The starting design is an antibody Fv modelled against a mostly helical patch on a carrier domain-containing protein from Eisenbergiella, possibly one domain of that protein. The structures and binding effects described here are inferred by computation, not observed.

Target: MMEKNIEKKVFNIFNKFVSGDRLDLLWNKERDSCLTSEIWGFSALDMLVLYFEIEKEFNIKAESYMVLEYGFSTVNKILRILQGGEVKG

Starting design: VH: EVQLVQSGAEVKKPGDSLKISCKGSGYTFTDDYWGWVRQKPGKGLEWMGIILPEFSYIRYSPSSLGQVSISVDKSISTAYLQWSSLKASDTAMYYCARLQLTQVGYRYTLYIEYWGQGTLVTVSS VL: QSVLTQPPSVSAAPGQKVTISCSGSNSNIGRRGVSWYQQLPETAPKLLIYENSNRASGIPDRFSGSKSGTSATLGITGLQTGDEADYYCGTNEHDSVQIVFGTGTKVTVL

Here is the predicted structure of the unmutated complex.
């Protein structure tokens, strides 16, 4: 699976939550910053919608929603989950 | 025409169990978002909780957590509100709700698009 | 504790205009869409306004909604006796998926 295709898809999803110019800035500088921090400003409902958009795009199982929600705290954590799936085991 | 039809009024005693229902009809939904609203006698509207059954997602308000259970049977488009042991303070009108997700600017909001007619629950000793 | 504060009552003569305020904070109204609900006497509430200013299907244009900063306003022009009801605002908190209602306003037609 091409990592750049996954990152591009996630970036496009984030356009629903952040204007294009601001998204470019945050994507370049804040991918390790918490999405619910004042930097990104996501509400609890925004995080829920983000999870739904990612689940729909990548067909992720909802069985461990709380675990995936914790793993979705930053852009880079989301990308790591999507690029590797589960931790090698 | 969209309708949410709730089960009939209930007169109960403290300690009784109760399950009330809300059947939805007349719609095609892309989102399956349900909620419950309580209105105690002479008081305003109070949100109880939300359920998104497709995602196994349930969240209760602080006043409802541990006091009541919300569930949905998707096969018959019916939401439920259930008590294992009623208290006199549970006396209220209970409304089921169908929620709509909307976006203003870059932020999402939920609102109640459809309301059931209400189920009056009276709990007295 | 999030609280959406509304005046307890407003009144006016038939044909007049009333406005109902809904005061919140930066964590709710300031960042989220506002909805308005009408509850006629002894009936279930119904949706009037969503997304700050959009009327629900079948709601006449004498009902209007607006938002400024951390406050929202419902306006009713051409007041009619059938408008006597309780009116509630609603929105979401920043840190919750739950709906928060206003304290409610009784409209009386004199």

The prefixes H: and L: mark the antibody's heavy and light chains, and unprefixed residues are the target's. Numbering is sequential along each chain. CDR-H3 covers L45, V49 and the stretch from K16 to S19, while CDR-H2 lies against L48, F52, E55 and Y65. The light chain meets S43 through D46. Each variant is compared with the parent, the best design so far, which stays unless beaten.

Q: What does H:Y57→L + H:Y106→H + H:R107→Q do?

A: It comes out behind in the prediction. In CDR-H2, leucine loses the tyrosine's contact with Y65 and only grazes L48, though H:L52 now reaches that residue. In CDR-H3, histidine stays against F17 through S19, while glutamine drops the arginine's faint contacts. Thinner packing may be the cost.

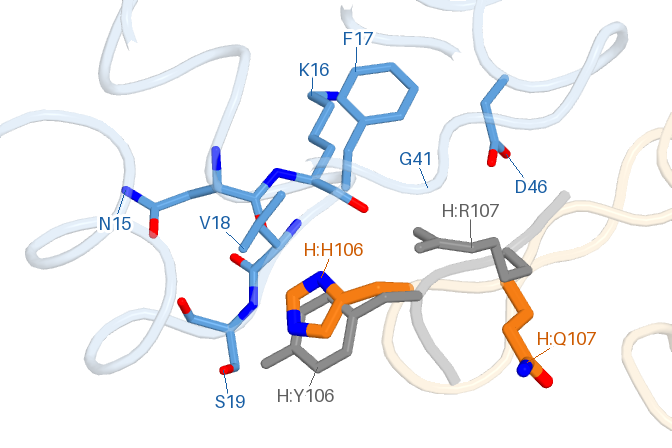
H:Y106→H and H:R107→Q near N15 through S19, G41 and D46, with old side chains gray, new ones orange and target residues blue. Throughout, dashed lines are the polar contacts of just the one model drawn; some don't hold up in repeat predictions, and the text doesn't count them.

Q: How does H:Y108→V + L:R31→H fare?

A: The calculation disfavors it. Valine keeps L45, V49 and the backbone hydrogen bond to D46 but falls short of F17, and H:L101 gives up L45 as L:N92 gains it. Position L:31 has no steady contact either way, so the missing ring is the likelier cause.

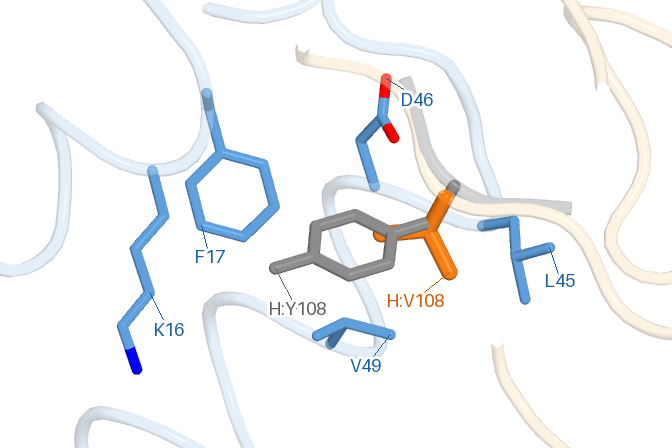
H:Y108→V beside F17, L45, D46 and V49.

Q: What follows from H:F55→Y + H:Y57→K?

A: The prediction is about level. The new tyrosine hydrogen-bonds to E55 and reaches K61 and E63, but leaves F52. Lysine trades L48 and Y65 for M66, and H:L52 moves from F52 to L48. Gains and losses seem to cancel.

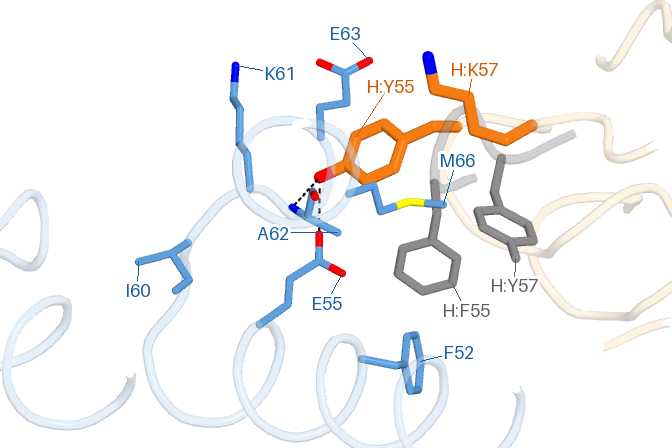
H:F55→Y and H:Y57→K near F52, E55, K61, E63 and M66.

Q: What about H:Y33→F + H:L52→H + H:F55→Y?

A: The modelled interface improves, and this becomes the parent. In CDR-H1, the tyrosine only brushed F52, whereas phenylalanine settles against both L48 and F52. The other new residues keep their predecessors' partners. A ring without a hydroxyl may suit this hydrophobic surface, though no swap is isolated.

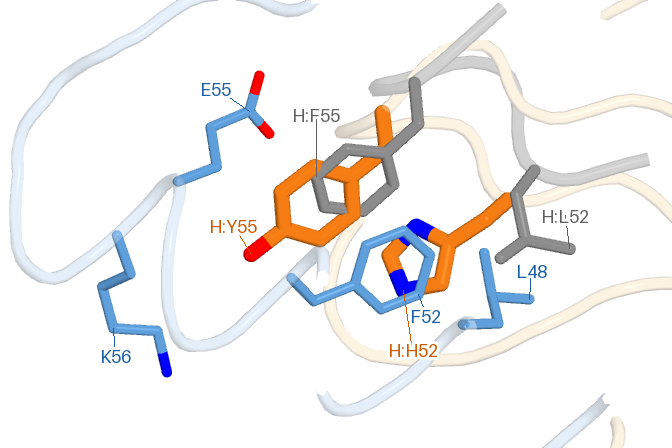
H:F55→Y and H:L52→H beside L48, F52, E55 and K56.

Q: How is H:F33→E + H:Y108→D received?

A: It is far less likely to bind, by the model, which cannot place it reliably. Both swaps put negative charge where rings covered hydrophobic residues, L48 and F52 for one and F17, L45 and V49 for the other. Burying carboxylates is costly, and D46 may also repel the aspartate.

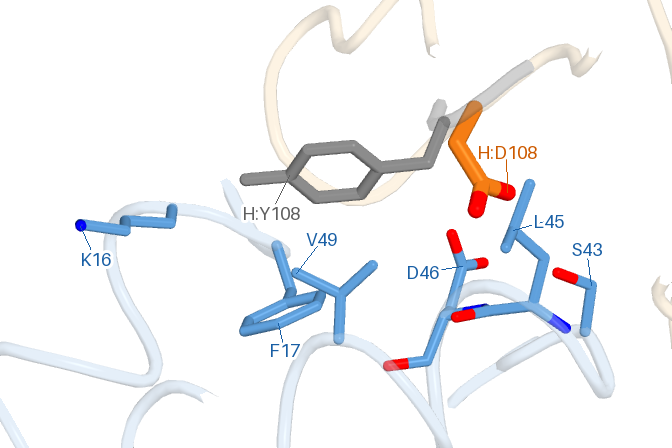
H:Y108→D laid onto the parent's pose, near F17, L45, D46 and V49.

Q: What happens with H:L101→W + L:N92→R?

A: The calculation strongly disfavors it and finds no trustworthy arrangement. The leucine rested on L45 and V49, and the CDR-L3 asparagine skimmed L45. Larger side chains, one of them charged, plausibly crowd this spot.

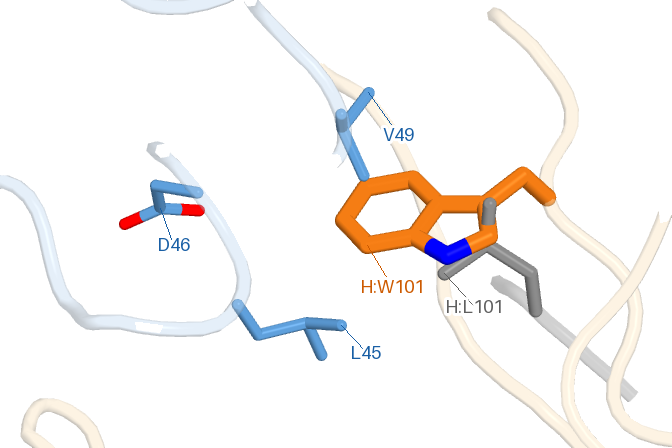
H:L101→W with L45, D46 and V49.

Q: Where does H:Q103→N + L:D95→T land?

A: Ahead in the prediction, making it the new parent. The shorter amide keeps the hydrogen bond to the K16 backbone, and threonine grazes A44 as aspartate did. Shedding a negative charge might help, but the unchanged contacts do not explain the gain.

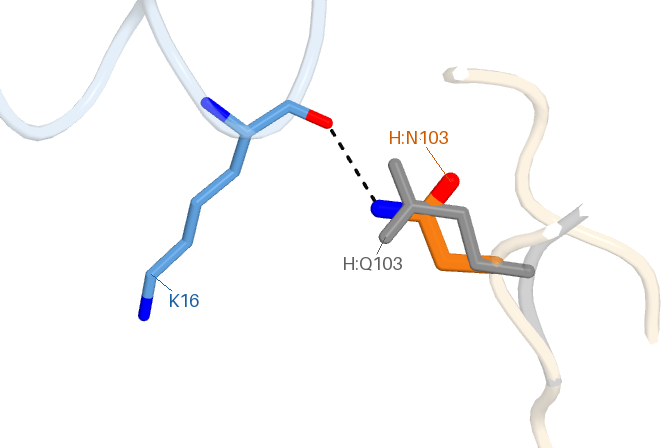
H:Q103→N beside K16.

Q: What does H:Y106→F + L:S96→G bring?

A: The modelled interface deteriorates. Phenylalanine holds F17 through S19 but loses K16, glycine only brushes A44 and L45, and H:Y57 gains F52. The missing hydroxyl or a looser CDR-L3 could be responsible.

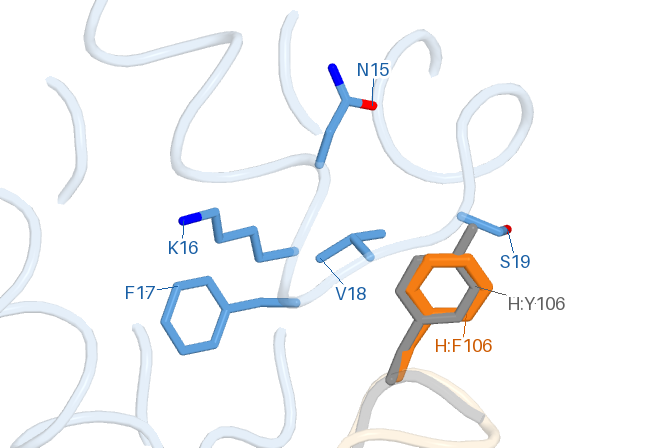
H:Y106→F along N15 through S19.

Q: How about H:Y55→L + H:N103→R + H:Y106→M?

A: This falls far behind in the prediction. Leucine keeps F52 but turns from E55 toward L48 and Y51, and H:F33 loses F52. Methionine gives up S19. The new arginine retains the K16 backbone bond and H:R107 gains bonds to G41 and D46, apparently too little to offset the disturbed packing.

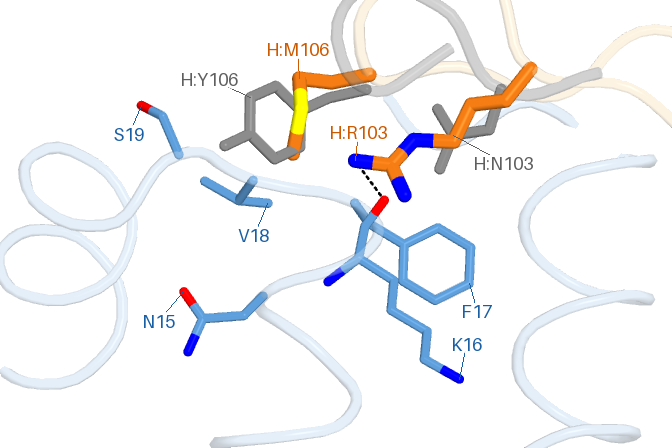
H:Y106→M and H:N103→R along N15 through S19.

Q: What comes of H:N103→G + H:L110→V + L:N92→R?

A: By the model, binding is much less likely, and no dependable pose emerges. Glycine removes the side chain that bonded to K16, and valine shortens a residue resting on L45. Arginine at L:92 again accompanies an uncertain placement, which makes it a suspect without proving it.

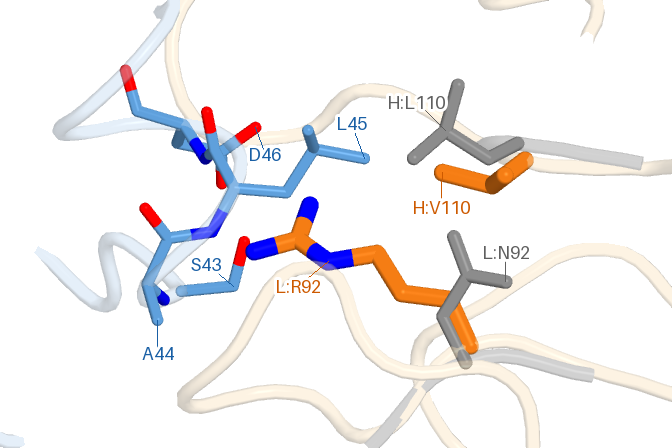
L:N92→R and H:L110→V laid onto the parent's pose, near S43 through D46.

Q: How does H:L101→W + L:H94→E compare?

A: It is heavily disfavored by the calculation, although H:Y55 gains a hydrogen bond to E55. Tryptophan keeps V49 but exchanges L45 for F52. Glutamate preserves the backbone bond to A44 while losing the histidine's contact with S43. Both variants carrying this tryptophan fare badly, suggesting leucine fits better.

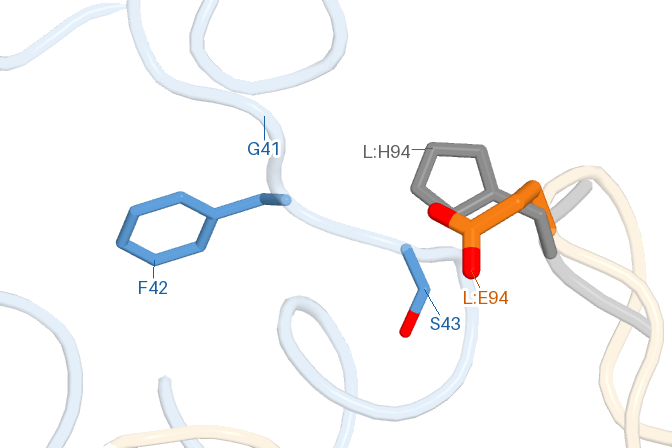
L:H94→E near G41, F42 and S43.

Q: What is the effect of H:Y108→F + L:H94→E + L:T95→S?

A: The variant comes out behind in the prediction. Phenylalanine keeps the tyrosine's contacts and adds K16, and serine still grazes A44. The visible loss is again between L:94 and S43, pointing tentatively to the glutamate, whose charge may also sit poorly near D46.

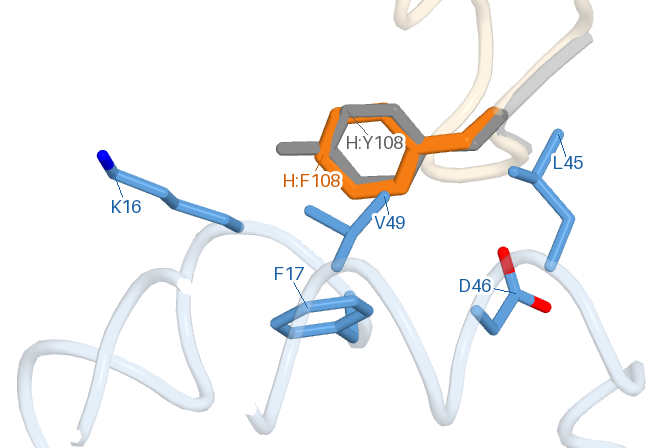
H:Y108→F beside K16, F17, L45, D46 and V49.

Q: What does the model make of H:Y57→F + H:Y108→T + H:T109→I?

A: It finds binding less likely. Phenylalanine still meets L48, and isoleucine only skims L45, as before. Threonine at H:108 adds a hydrogen bond to D46 but abandons F17, and L:R32 loses its salt bridge to D46. The new bond seems a poor trade.

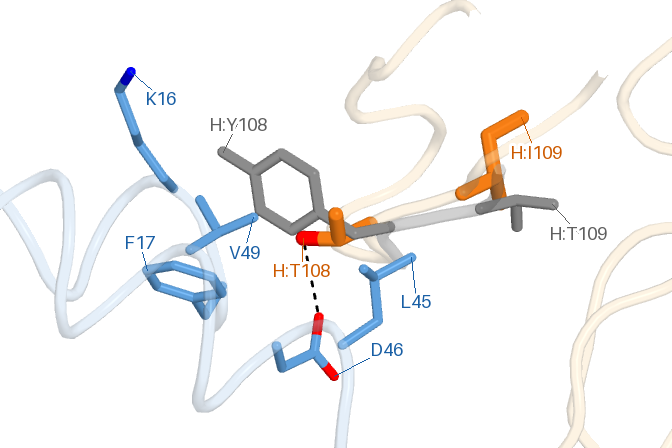
H:Y108→T and H:T109→I near F17, L45, D46 and V49.

Q: How does H:Y55→L + H:Y106→F + H:R107→Y turn out?

A: The modelled interface deteriorates sharply. Phenylalanine keeps K16 through S19, while tyrosine at H:107 loses the arginine's slight touch on D46. Leucine again leaves E55 for L48 and Y51, and H:F33 again loses F52. The repetition suggests that this leucine competes with its neighbor.

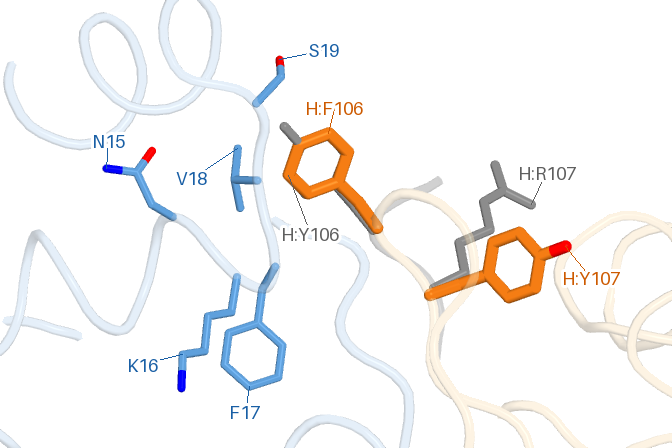
H:Y106→F and H:R107→Y near N15 through S19.

Q: What results from H:Y55→F + H:R59→H?

A: The calculation has no real preference, so the parent stays. Phenylalanine keeps F52 and E55 and adds a backbone hydrogen bond to Y65, while H:59 has no lasting contact in either form. The hydroxyl at H:55 appears dispensable.

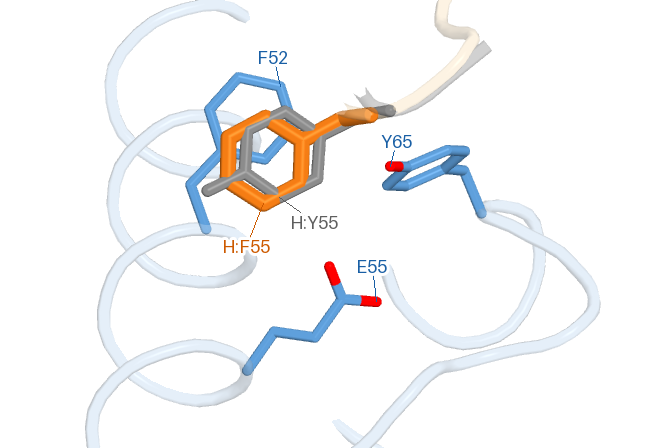
H:Y55→F with F52, E55 and Y65.

Q: What about H:S56→F + H:N103→D + L:V97→M?

A: It trails far behind in the prediction. Position H:56 stays clear of the target, and methionine keeps A44 and L45. Aspartate lacks the amide's hydrogen-bond donor, which probably explains its lost bond to the K16 backbone. H:Y108 also loses its backbone bond to D46, though L:H94 gains a bond to G41.

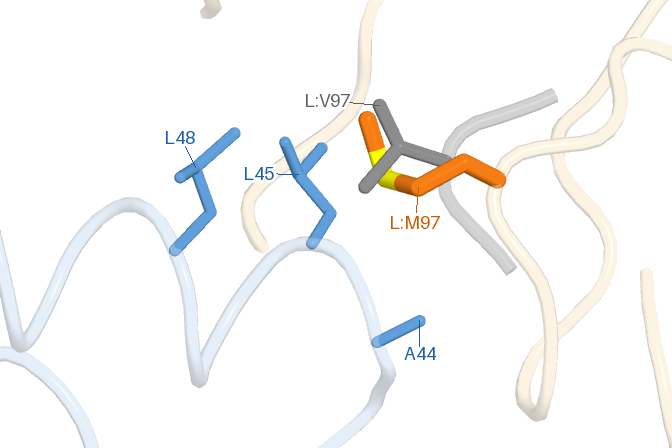
L:V97→M beside A44, L45 and L48.

Q: How does H:Y55→R + H:R107→K + L:G33→A perform?

A: The calculation favors it, and it takes over as parent. Arginine keeps F52, forms a salt bridge with E55 and bonds through its backbone to Y65. Lysine exchanges a faint touch on D46 for a hydrogen bond to the G41 backbone, while L:33 remains out of contact. Arginine's long stem and charged tip plausibly suit a hydrophobic surface with an acidic edge, but the credit is shared.

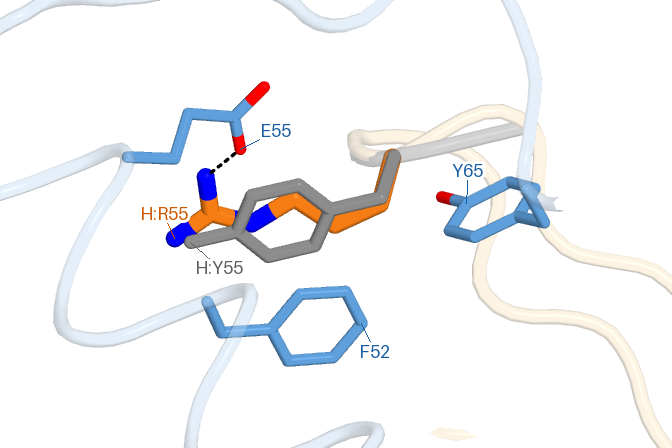
H:Y55→R with F52, E55 and Y65.

Q: What does L:N92→Y + L:H94→N do?

A: The model rates it less likely to bind. Tyrosine lies against L45 and bonds to its backbone, but L:V97 loses L45. Asparagine keeps S43 yet loses the backbone bond to A44. The new contacts seem to come at the expense of CDR-L3's existing fit.

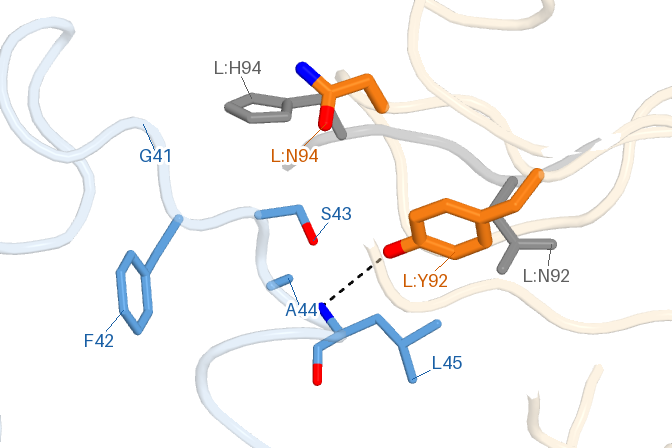
L:H94→N and L:N92→Y along G41 through L45.

The best design overall carries H:Y33→F + H:L52→H + H:F55→R + H:Q103→N + H:R107→K + L:G33→A + L:D95→T. It comes out far ahead of the start in the prediction, with a confidently modelled interface.

Final design: VH: EVQLVQSGAEVKKPGDSLKISCKGSGYTFTDDFWGWVRQKPGKGLEWMGIIHPERSYIRYSPSSLGQVSISVDKSISTAYLQWSSLKASDTAMYYCARLQLTNVGYKYTLYIEYWGQGTLVTVSS VL: QSVLTQPPSVSAAPGQKVTISCSGSNSNIGRRAVSWYQQLPETAPKLLIYENSNRASGIPDRFSGSKSGTSATLGITGLQTGDEADYYCGTNEHTSVQIVFGTGTKVTVL

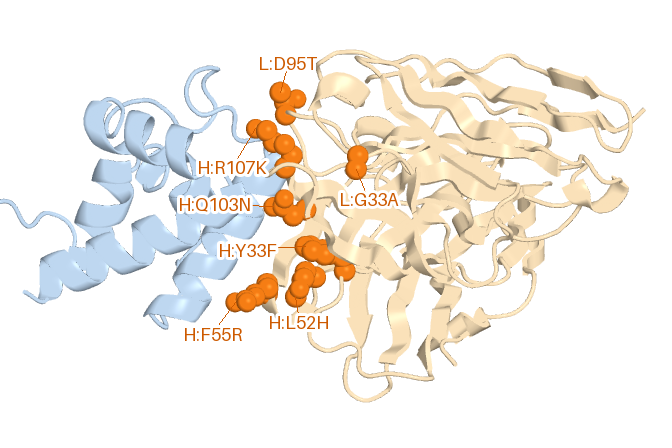
The whole final complex, with the target pale blue, the binder pale orange and side chains that differ from the start as orange spheres.

The predictions favor close hydrophobic cover of this target, though the swaps came in groups and individual preferences remain inferences. H:F33, H:H52 and H:Y57 place rings over L48 and F52. H:L101, H:L110 and L:V97 surround L45 with moderately sized aliphatic side chains. An aromatic at H:108 spans F17, L45 and V49, and H:Y106 lies along F17 through S19.

Around that core, the calculation favors matched polar partners: arginine at H:55 for E55, L:R32 for S43 and D46, an amide at H:103 for the K16 backbone, and lysine at H:107 for the G41 backbone. Histidine at L:94 holds S43 and the backbone bond to A44.

The predictions argue against acidic residues at H:33, H:103, H:108 or L:94, tryptophan at H:101, bulky residues at L:92, leucine at H:55 and small side chains at H:108. They give little reason to add a contact if it displaces an established one.